Student: What is the target, and where does the binder sit?

Tutor: It is a tail fibers protein, possibly just one domain. The site spans tyrosine-rich strands, a neighboring loop and one face of a helix. An 80-residue minibinder covers it, mainly with its third and fourth helices.

Student: Here is the target sequence: MYKYSETTDYIYLSELNYQNLPSDLVNITKEEVDIYLGNNIPSGKRRVKNSYPFVLEDIPQPSVEEIILAKSKEEHAWVTSELNNIQVELMYHWTDDQRATSTLDAWKLYARQLRDYTTADENGVPSICGESRPVRP

And the starting binder: SMVRDKLDEFFERLINAKSQDEFFAILNEMKQYLLAQGYSEEDTESFVLQAQIAIFYGMPEQERDELLEQLLNLFFKKNQ

A model of the two together, with the target as the first chain:
């Protein structure tokens, strides 16, 4: 036997002993337990909490602005990481190390392309300036 | 008992699951284990559901552990 409390938004099992029981318990069916657990809920829907009978609501979709910002943060973080990673190749070239790959000029161009690909405003908010990620030489 | 010890293992794995996918995979594994031990589908599904409620939507840790112990006791009494 399953019981639900709107106040606690919790399911209580009749066979178990609880230390504190709310005063607003109502009996619910196994089908209603499945809704609470999310087992038979359509994609893009969620149960409204602290409400009985159970109703479903749409999960909010991110706005276009939120999607763009998330992508910009991802790309700017990649640029920052890539600029740090290529320092080893630049040092190989500056020290004439035989492990150096490509040419110094190619790596310099790549570094400029990385710095041009994304930018951040005075508040640190990133934006994408290029159409695609630069490619390592 | 060996079954009880195995169910305690499943509970620990469920409590420590790091994703919803992992949690449900462990639940299914526990269900299949009990069916393989000869428990009825009805009793197995009821037990798995009650364990899911206690762990996934459960009480504070100490109260959750007490509820899981009670659940085991009831399951084995019904199926002796």
């Amino acid at each position: 036997m399953y019981k639900y409390s709107e106040t606690t938004d919790y399911i209580y099992l009749s066979e178990l002993n609880y230390q504190n029981l709310p005063s607003d318990l109502v009996n619910i069916t196994k089908e209603e337990v499945d809704i609470y657990l999310g087992n038979n809920i359509p994609s893009g829907k969620r149960r409204v909490k602290n409400s009985y009978p159970f109703v479903l609501e749409d999960i909010p979709q991110p706005s276009v602005e939120e999607i763009i910002l998330a992508k910009s943060k991802e790309e700017h973080a990649w640029v920052t990481s890539e600029l740090n990673n290529i320092q080893v190749e630049l040092m190989y070239h500056w020290t004439d190390d035989q492990r150096a790959t490509s040419t110094l000029d190619a790596w310099k161009l790549y570094a400029r392309q990385l710095r041009d690909y994304t930018t951040a405003d005075e508040n640190g908010v990133p934006s994408i300036c290029g159409e695609s990620r630069p490619v390592r030489p | 008992s060996m079954v009880r010890d195995k169910l305690d293992e499943f509970f620990e794995r469920l409590i420590n699951a790091k994703s919803q996918d992992e949690f449900f995979a462990i639940l299914n594994e526990m269900k299949q284990y009990l069916l393989a031990q000869g428990y009825s589908e009805e009793d197995t599904e009821s037990f798995v559901l009650q364990a899911q409620i206690a762990i996934f939507y459960g009480m504070p840790e100490q109260e959750r552990d007490e509820l899981l112990e009670q659940l085991l006791n009831l399951f084995f009494k019904k199926n002796q």

How are swaps judged?

Tutor: Structures and outcomes alike are computed, so each verdict is a prediction rather than a measurement. Every step edits the best design so far, called the reference, and is compared with it.

Student: Take tyrosine in place of the binder's Leu74, which rests against target Glu15. What happens to binding?

Tutor: Predicted binding decreases, so leucine stays. The variant has no reliable pose to explain why, though a rigid aromatic ring may fit poorly here.

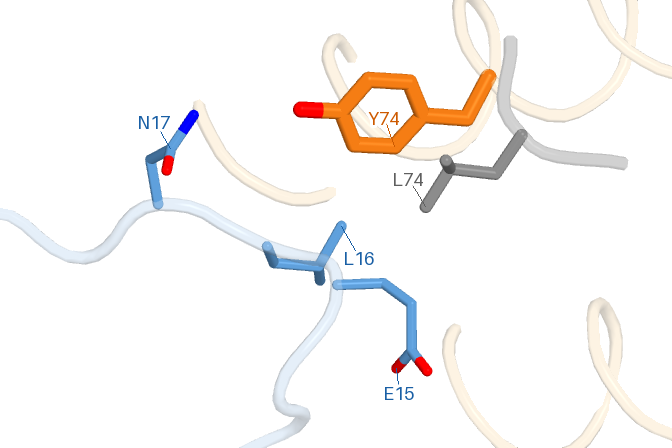
Tyrosine in place of Leu74 near target Glu15, Leu16 and Asn17, with the old side chain gray, the new one orange and target residues blue. These views use one predicted model apiece and draw its polar contacts as dashes; the text follows the consensus of the predictions, so the two can differ.

Student: Binder Leu49 touches target Lys30 and Val33, and binder Gln50 touches target Leu13. Would binding be better or worse with threonine in place of Leu49 and lysine in place of Gln50?

Tutor: Far better, by prediction, and this becomes the reference. Thr49 meets target Tyr2 and Lys30, while Lys50 keeps Leu13 and forms a salt bridge with target Glu15. Binder Ile53, Phe56 and Tyr57 also gain contacts. The charge pairing plausibly helps, but neither swap can be credited alone.

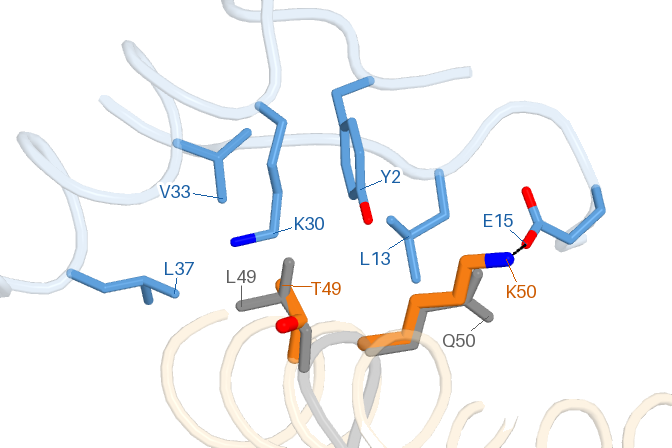
Threonine in place of Leu49 and lysine in place of Gln50, with target Tyr2, Leu13, Glu15 and Lys30.

Student: Binder Phe24 grazes target Leu37 and Asn39, and Leu74 still meets target Glu15. What are tyrosine in place of Phe24 and arginine in place of Leu74 likely to do?

Tutor: Likely nothing to predicted binding, so the reference stands. Tyr24 hydrogen-bonds to Asn39 and the Leu37 backbone, and Arg74 lies against Glu15. The new bonds may only repay the cost of displacing water.

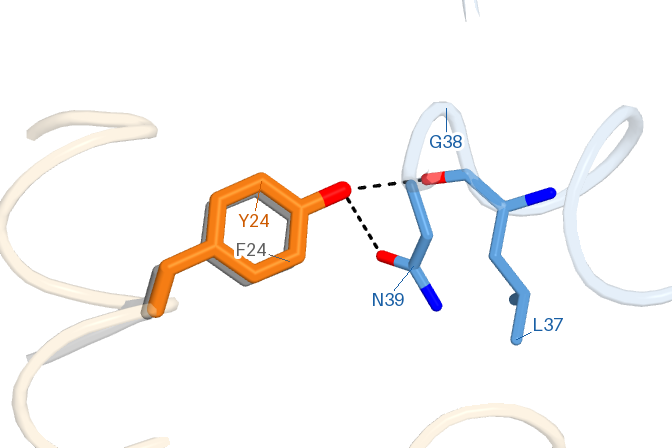
Tyrosine in place of Phe24, beside target Leu37, Gly38 and Asn39.

Student: Binder Ile53 nestles among target Tyr2, Ile11, Leu13, Val33 and Leu37. Would valine in place of Ile53 make binding weaker or stronger?

Tutor: Probably neither; the predictions are roughly equal, and isoleucine stays. The smaller valine keeps only Ile11 and Leu13, which may be enough hydrophobic contact.

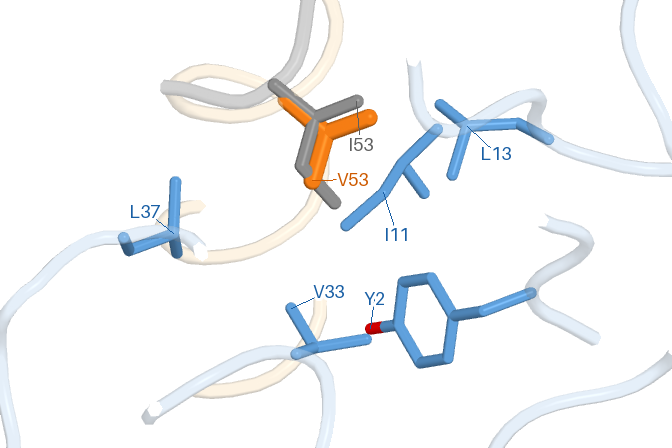
Valine in place of Ile53, among target Tyr2, Ile11, Leu13, Val33 and Leu37.

Student: Binder Leu67 lies against target Leu16 and Tyr18. Is alanine in place of Leu67 predicted to strengthen or weaken binding?

Tutor: Predicted to weaken it, so leucine remains. Alanine hardly reaches Leu16 and loses Tyr18, while binder Thr49 and Phe56 also lose contacts. This target loop seems to need a larger nonpolar partner.

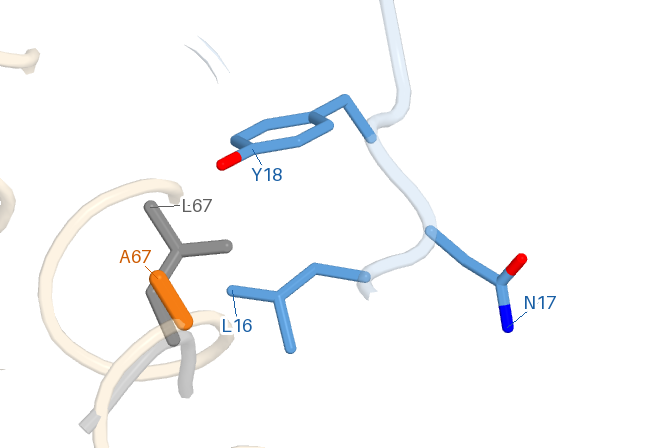
Alanine in place of Leu67, facing target Leu16, Asn17 and Tyr18.

Student: Consider glutamate in place of the binder's Thr49, which touches target Tyr2 and Lys30. What happens to binding?

Tutor: Computed binding decreases, and threonine is kept. Glutamate gains a hydrogen bond to Tyr2 and a salt bridge with Lys30, but sits close to target Asp34. Repulsion between the two acids, along with rearranged packing nearby, may outweigh those gains.

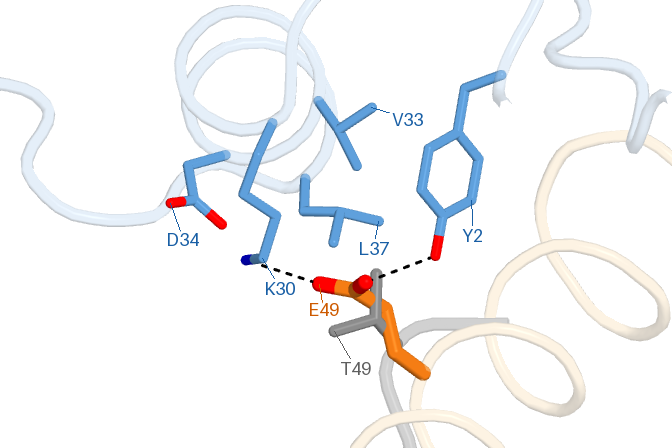
Glutamate in place of Thr49, with target Tyr2, Lys30 and Asp34.

Student: Binder Glu66 only brushes target Gln19. Would binding be better or worse with histidine in place of Glu66?

Tutor: Neither; it is expected to be similar, and the reference holds. Histidine brushes target Asn17 instead, so perhaps one marginal contact replaces another.

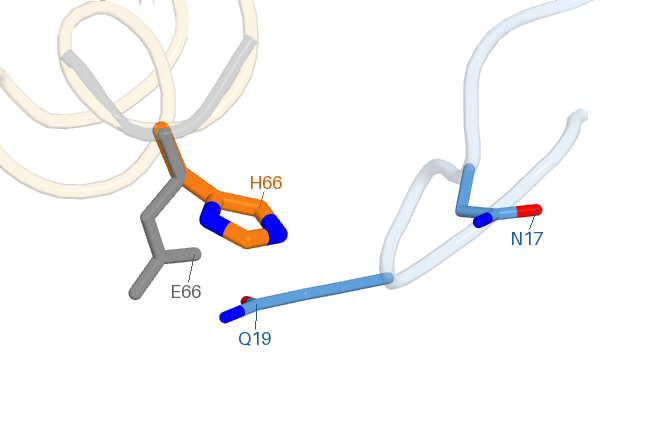
Histidine in place of Glu66, near target Asn17 and Gln19.

Student: Binder Glu63 leans on target Gln19. What is methionine in place of Glu63 likely to do?

Tutor: Likely diminish binding, the prediction says, so glutamate stays. Methionine touches Gln19 and target Tyr18, but binder Tyr57 shifts off Tyr18 toward the target helix, and binder Phe56 loses target Leu37. The added contact may come at its neighbors' expense.

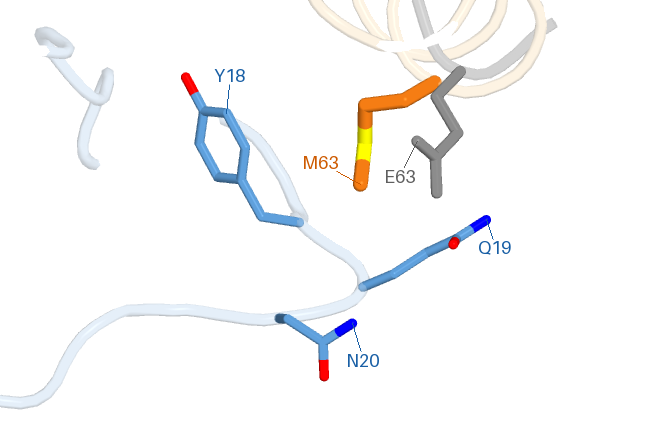
Methionine in place of Glu63, beside target Tyr18, Gln19 and Asn20.

Student: This step puts valine in place of the binder's Leu74, against target Glu15. Would it bind weaker than the reference, or stronger?

Tutor: Probably neither; modelled binding is roughly equal, and leucine remains. Valine still touches Glu15. Since arginine also seems tolerated, tyrosine's trouble may lie in its shape.

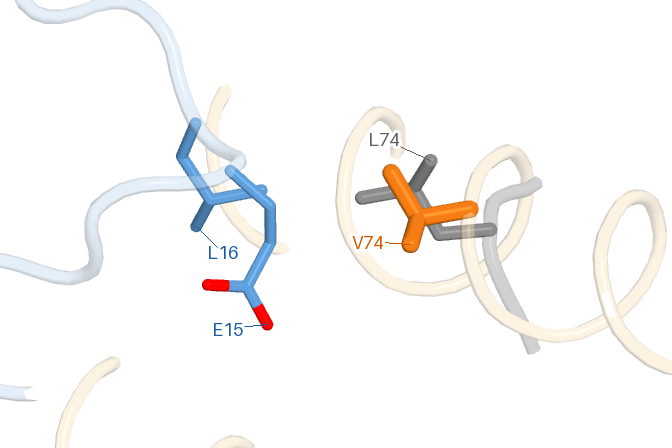
Valine in place of Leu74, next to target Glu15 and Leu16.

Student: Binder Val48 has no lasting target contact, while Gln52 rests on target Leu37. Are isoleucine in place of Val48 and alanine in place of Gln52 predicted to strengthen or weaken binding?

Tutor: Predicted to weaken it greatly, so neither is kept. No dependable pose emerges. Alanine may give up the Leu37 contact, or isoleucine may crowd the binder's own helices, but this step cannot separate the two.

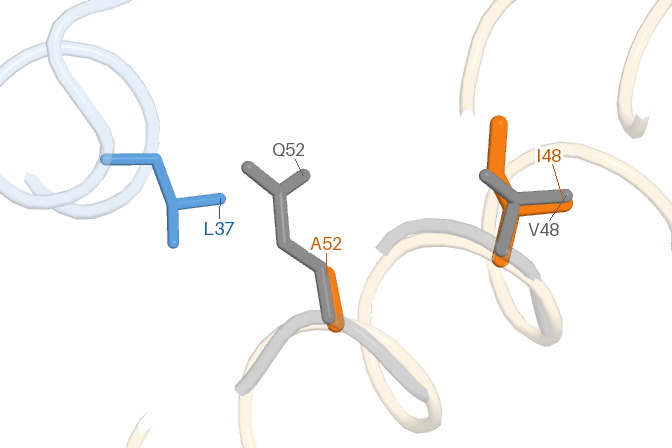
Isoleucine in place of Val48 and alanine in place of Gln52, with target Leu37.

Student: Now take glutamine in place of the binder's Tyr57, which sits against target Tyr10 and Tyr18. What happens to binding?

Tutor: Predicted binding increases, making this the reference. Gln57 keeps Tyr10 and hydrogen-bonds to the backbone of target Ile11. Binder Phe56 gains target Tyr36, though binder Ile53 and Glu63 shed some contact. A slim amide probably suits the strand's available backbone better than a large ring does.

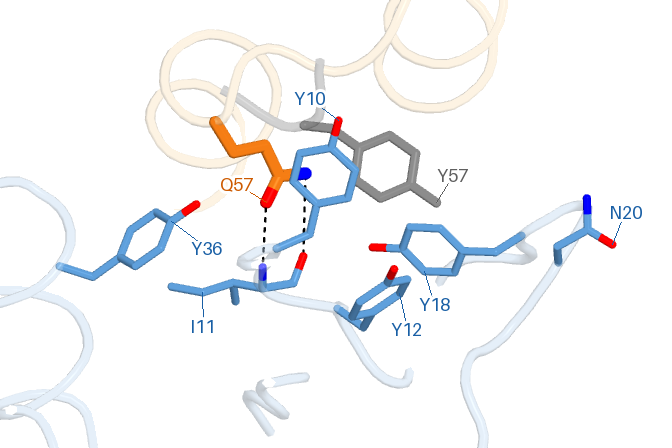
Glutamine in place of Tyr57, among target Tyr10, Ile11, Tyr18 and Tyr36.

Student: Binder Phe56 covers target Tyr36 and Leu37. Would binding be better or worse with tyrosine in place of Phe56?

Tutor: Neither; the prediction is similar, so phenylalanine stays. Tyrosine covers the same residues, suggesting that the ring does the work and the hydroxyl adds little.

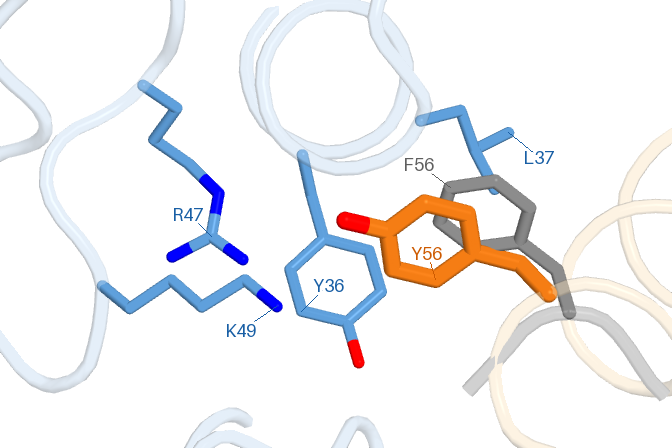
Tyrosine in place of Phe56, with target Tyr36, Leu37, Arg47 and Lys49.

Student: Binder Gln57 holds target Tyr10 and the Ile11 backbone, while binder Gly58 makes no consistent contact. What are isoleucine in place of Gln57 and methionine in place of Gly58 likely to do?

Tutor: Likely diminish predicted binding sharply, and both are dropped. Ile57 keeps Tyr10 but loses the hydrogen bond. Met58 makes a backbone hydrogen bond to Tyr10, yet binder Ile53 and Phe56 lose contacts on the target helix. The missing amide or the loss of glycine's flexibility could be responsible.

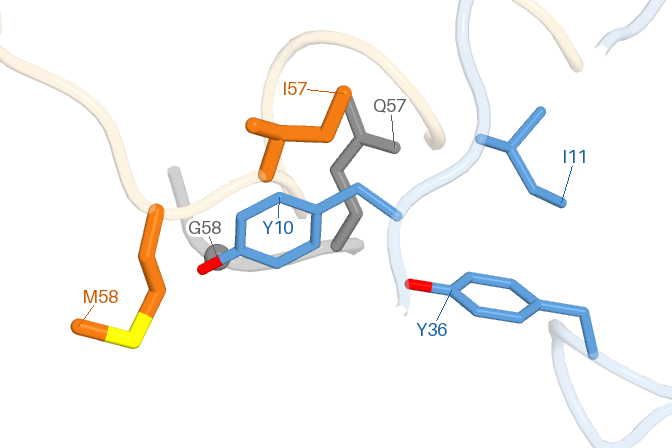
Isoleucine in place of Gln57 and methionine in place of Gly58, near target Tyr10, Ile11 and Tyr36.

Student: Binder Gln52 still rests on target Leu37. Would aspartate in place of Gln52 make binding weaker or stronger?

Tutor: Stronger, according to the prediction, and it becomes the reference. Aspartate keeps Leu37, while binder Gln70 and Leu71 gain contact with target Leu16. The binder may settle differently, but the local contacts don't explain the gain.

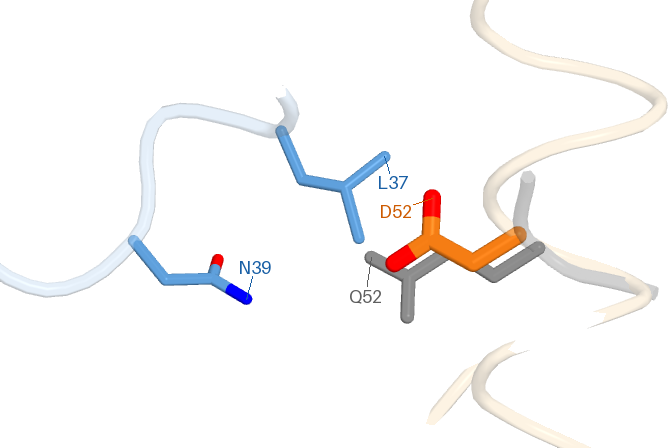
Aspartate in place of Gln52, beside target Leu37 and Asn39.

Student: Binder Asp52 touches target Leu37, and binder Glu66 now hydrogen-bonds to target Gln19. Are leucine in place of Asp52 and leucine in place of Glu66 predicted to strengthen or weaken binding?

Tutor: Predicted to weaken it severely, so both acids stay. The variant cannot be placed with confidence. Losing the hydrogen bond or exposing greasy side chains to water might hurt, but neither swap can be blamed alone.

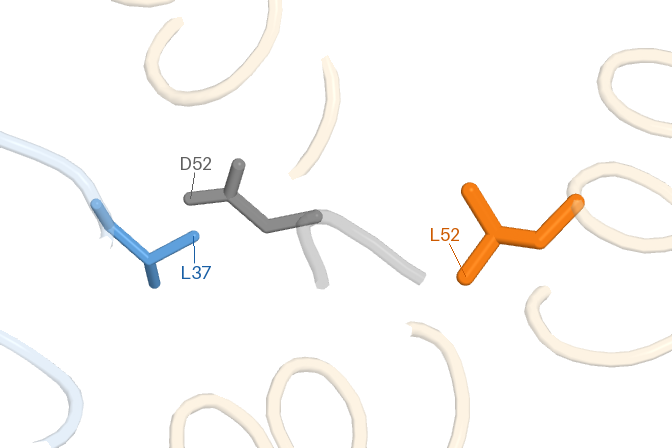
Leucine in place of Asp52 near target Leu37, with the variant laid onto the reference's pose.

Student: Consider serine in place of the binder's Glu63, which now just grazes target Gln19. What happens to binding?

Tutor: Modelled binding decreases, and glutamate remains. Serine makes no stable target contact, and binder Gln70 loses target Leu16, although new contacts appear, including a salt bridge from binder Glu45 to target Lys30. With methionine also unfavorable, glutamate's charge may matter, but the contacts leave that unsettled.

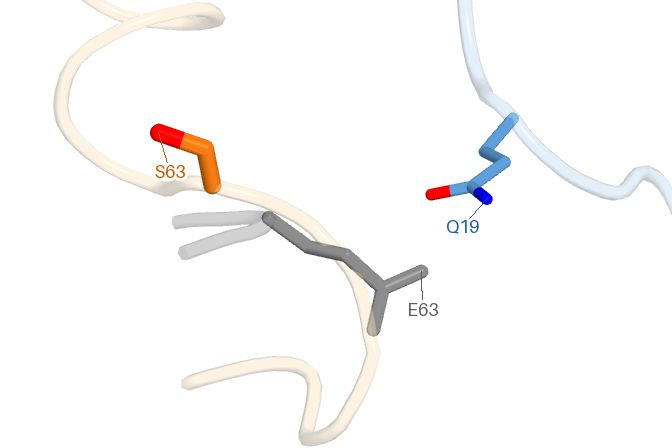
Serine in place of Glu63, near target Gln19.

Student: Which design ranks best overall?

Tutor: The one carrying Thr49, Lys50, Asp52 and Gln57, which is predicted to bind far better than the start, with a confidently modelled interface. Its sequence is: SMVRDKLDEFFERLINAKSQDEFFAILNEMKQYLLAQGYSEEDTESFVTKADIAIFQGMPEQERDELLEQLLNLFFKKNQ

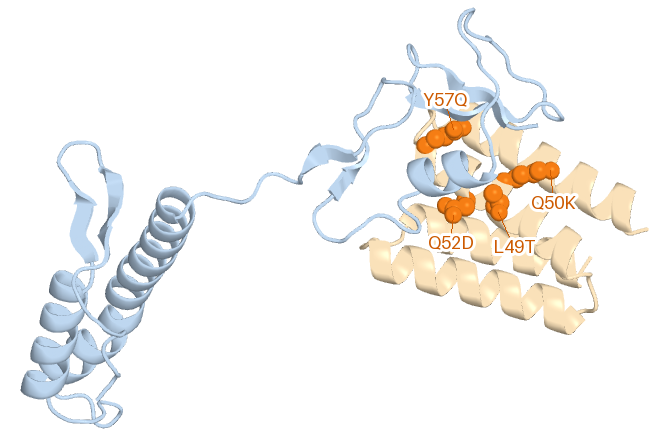
The whole final complex, with the target pale blue, the binder pale orange and side chains that differ from the start as orange spheres.

Student: So what does this target want from a binder?

Tutor: The predictions favor a hydrophobic center. That means isoleucine or valine at binder position 53 against target Ile11, an aromatic ring at 56 over target Tyr36 and Leu37, and leucine at 67 against target Leu16 and Tyr18. Binder Met59, Gln70 and Leu71 add contacts, though no swap tests them.

Around that center, they favor well-placed polar groups: glutamine at 57 for the target's Ile11 backbone, threonine at 49 together with lysine at 50 to pair with target Glu15, aspartate at 52 and glutamate at 63. Positions 24, 66 and 74 allow some variety.

They argue against an acid at 49 near target Asp34, alanine at 67, tyrosine at 74, and methionine or serine at 63. Nonpolar replacements at 52 or 57 also look risky, though that evidence comes only from paired swaps.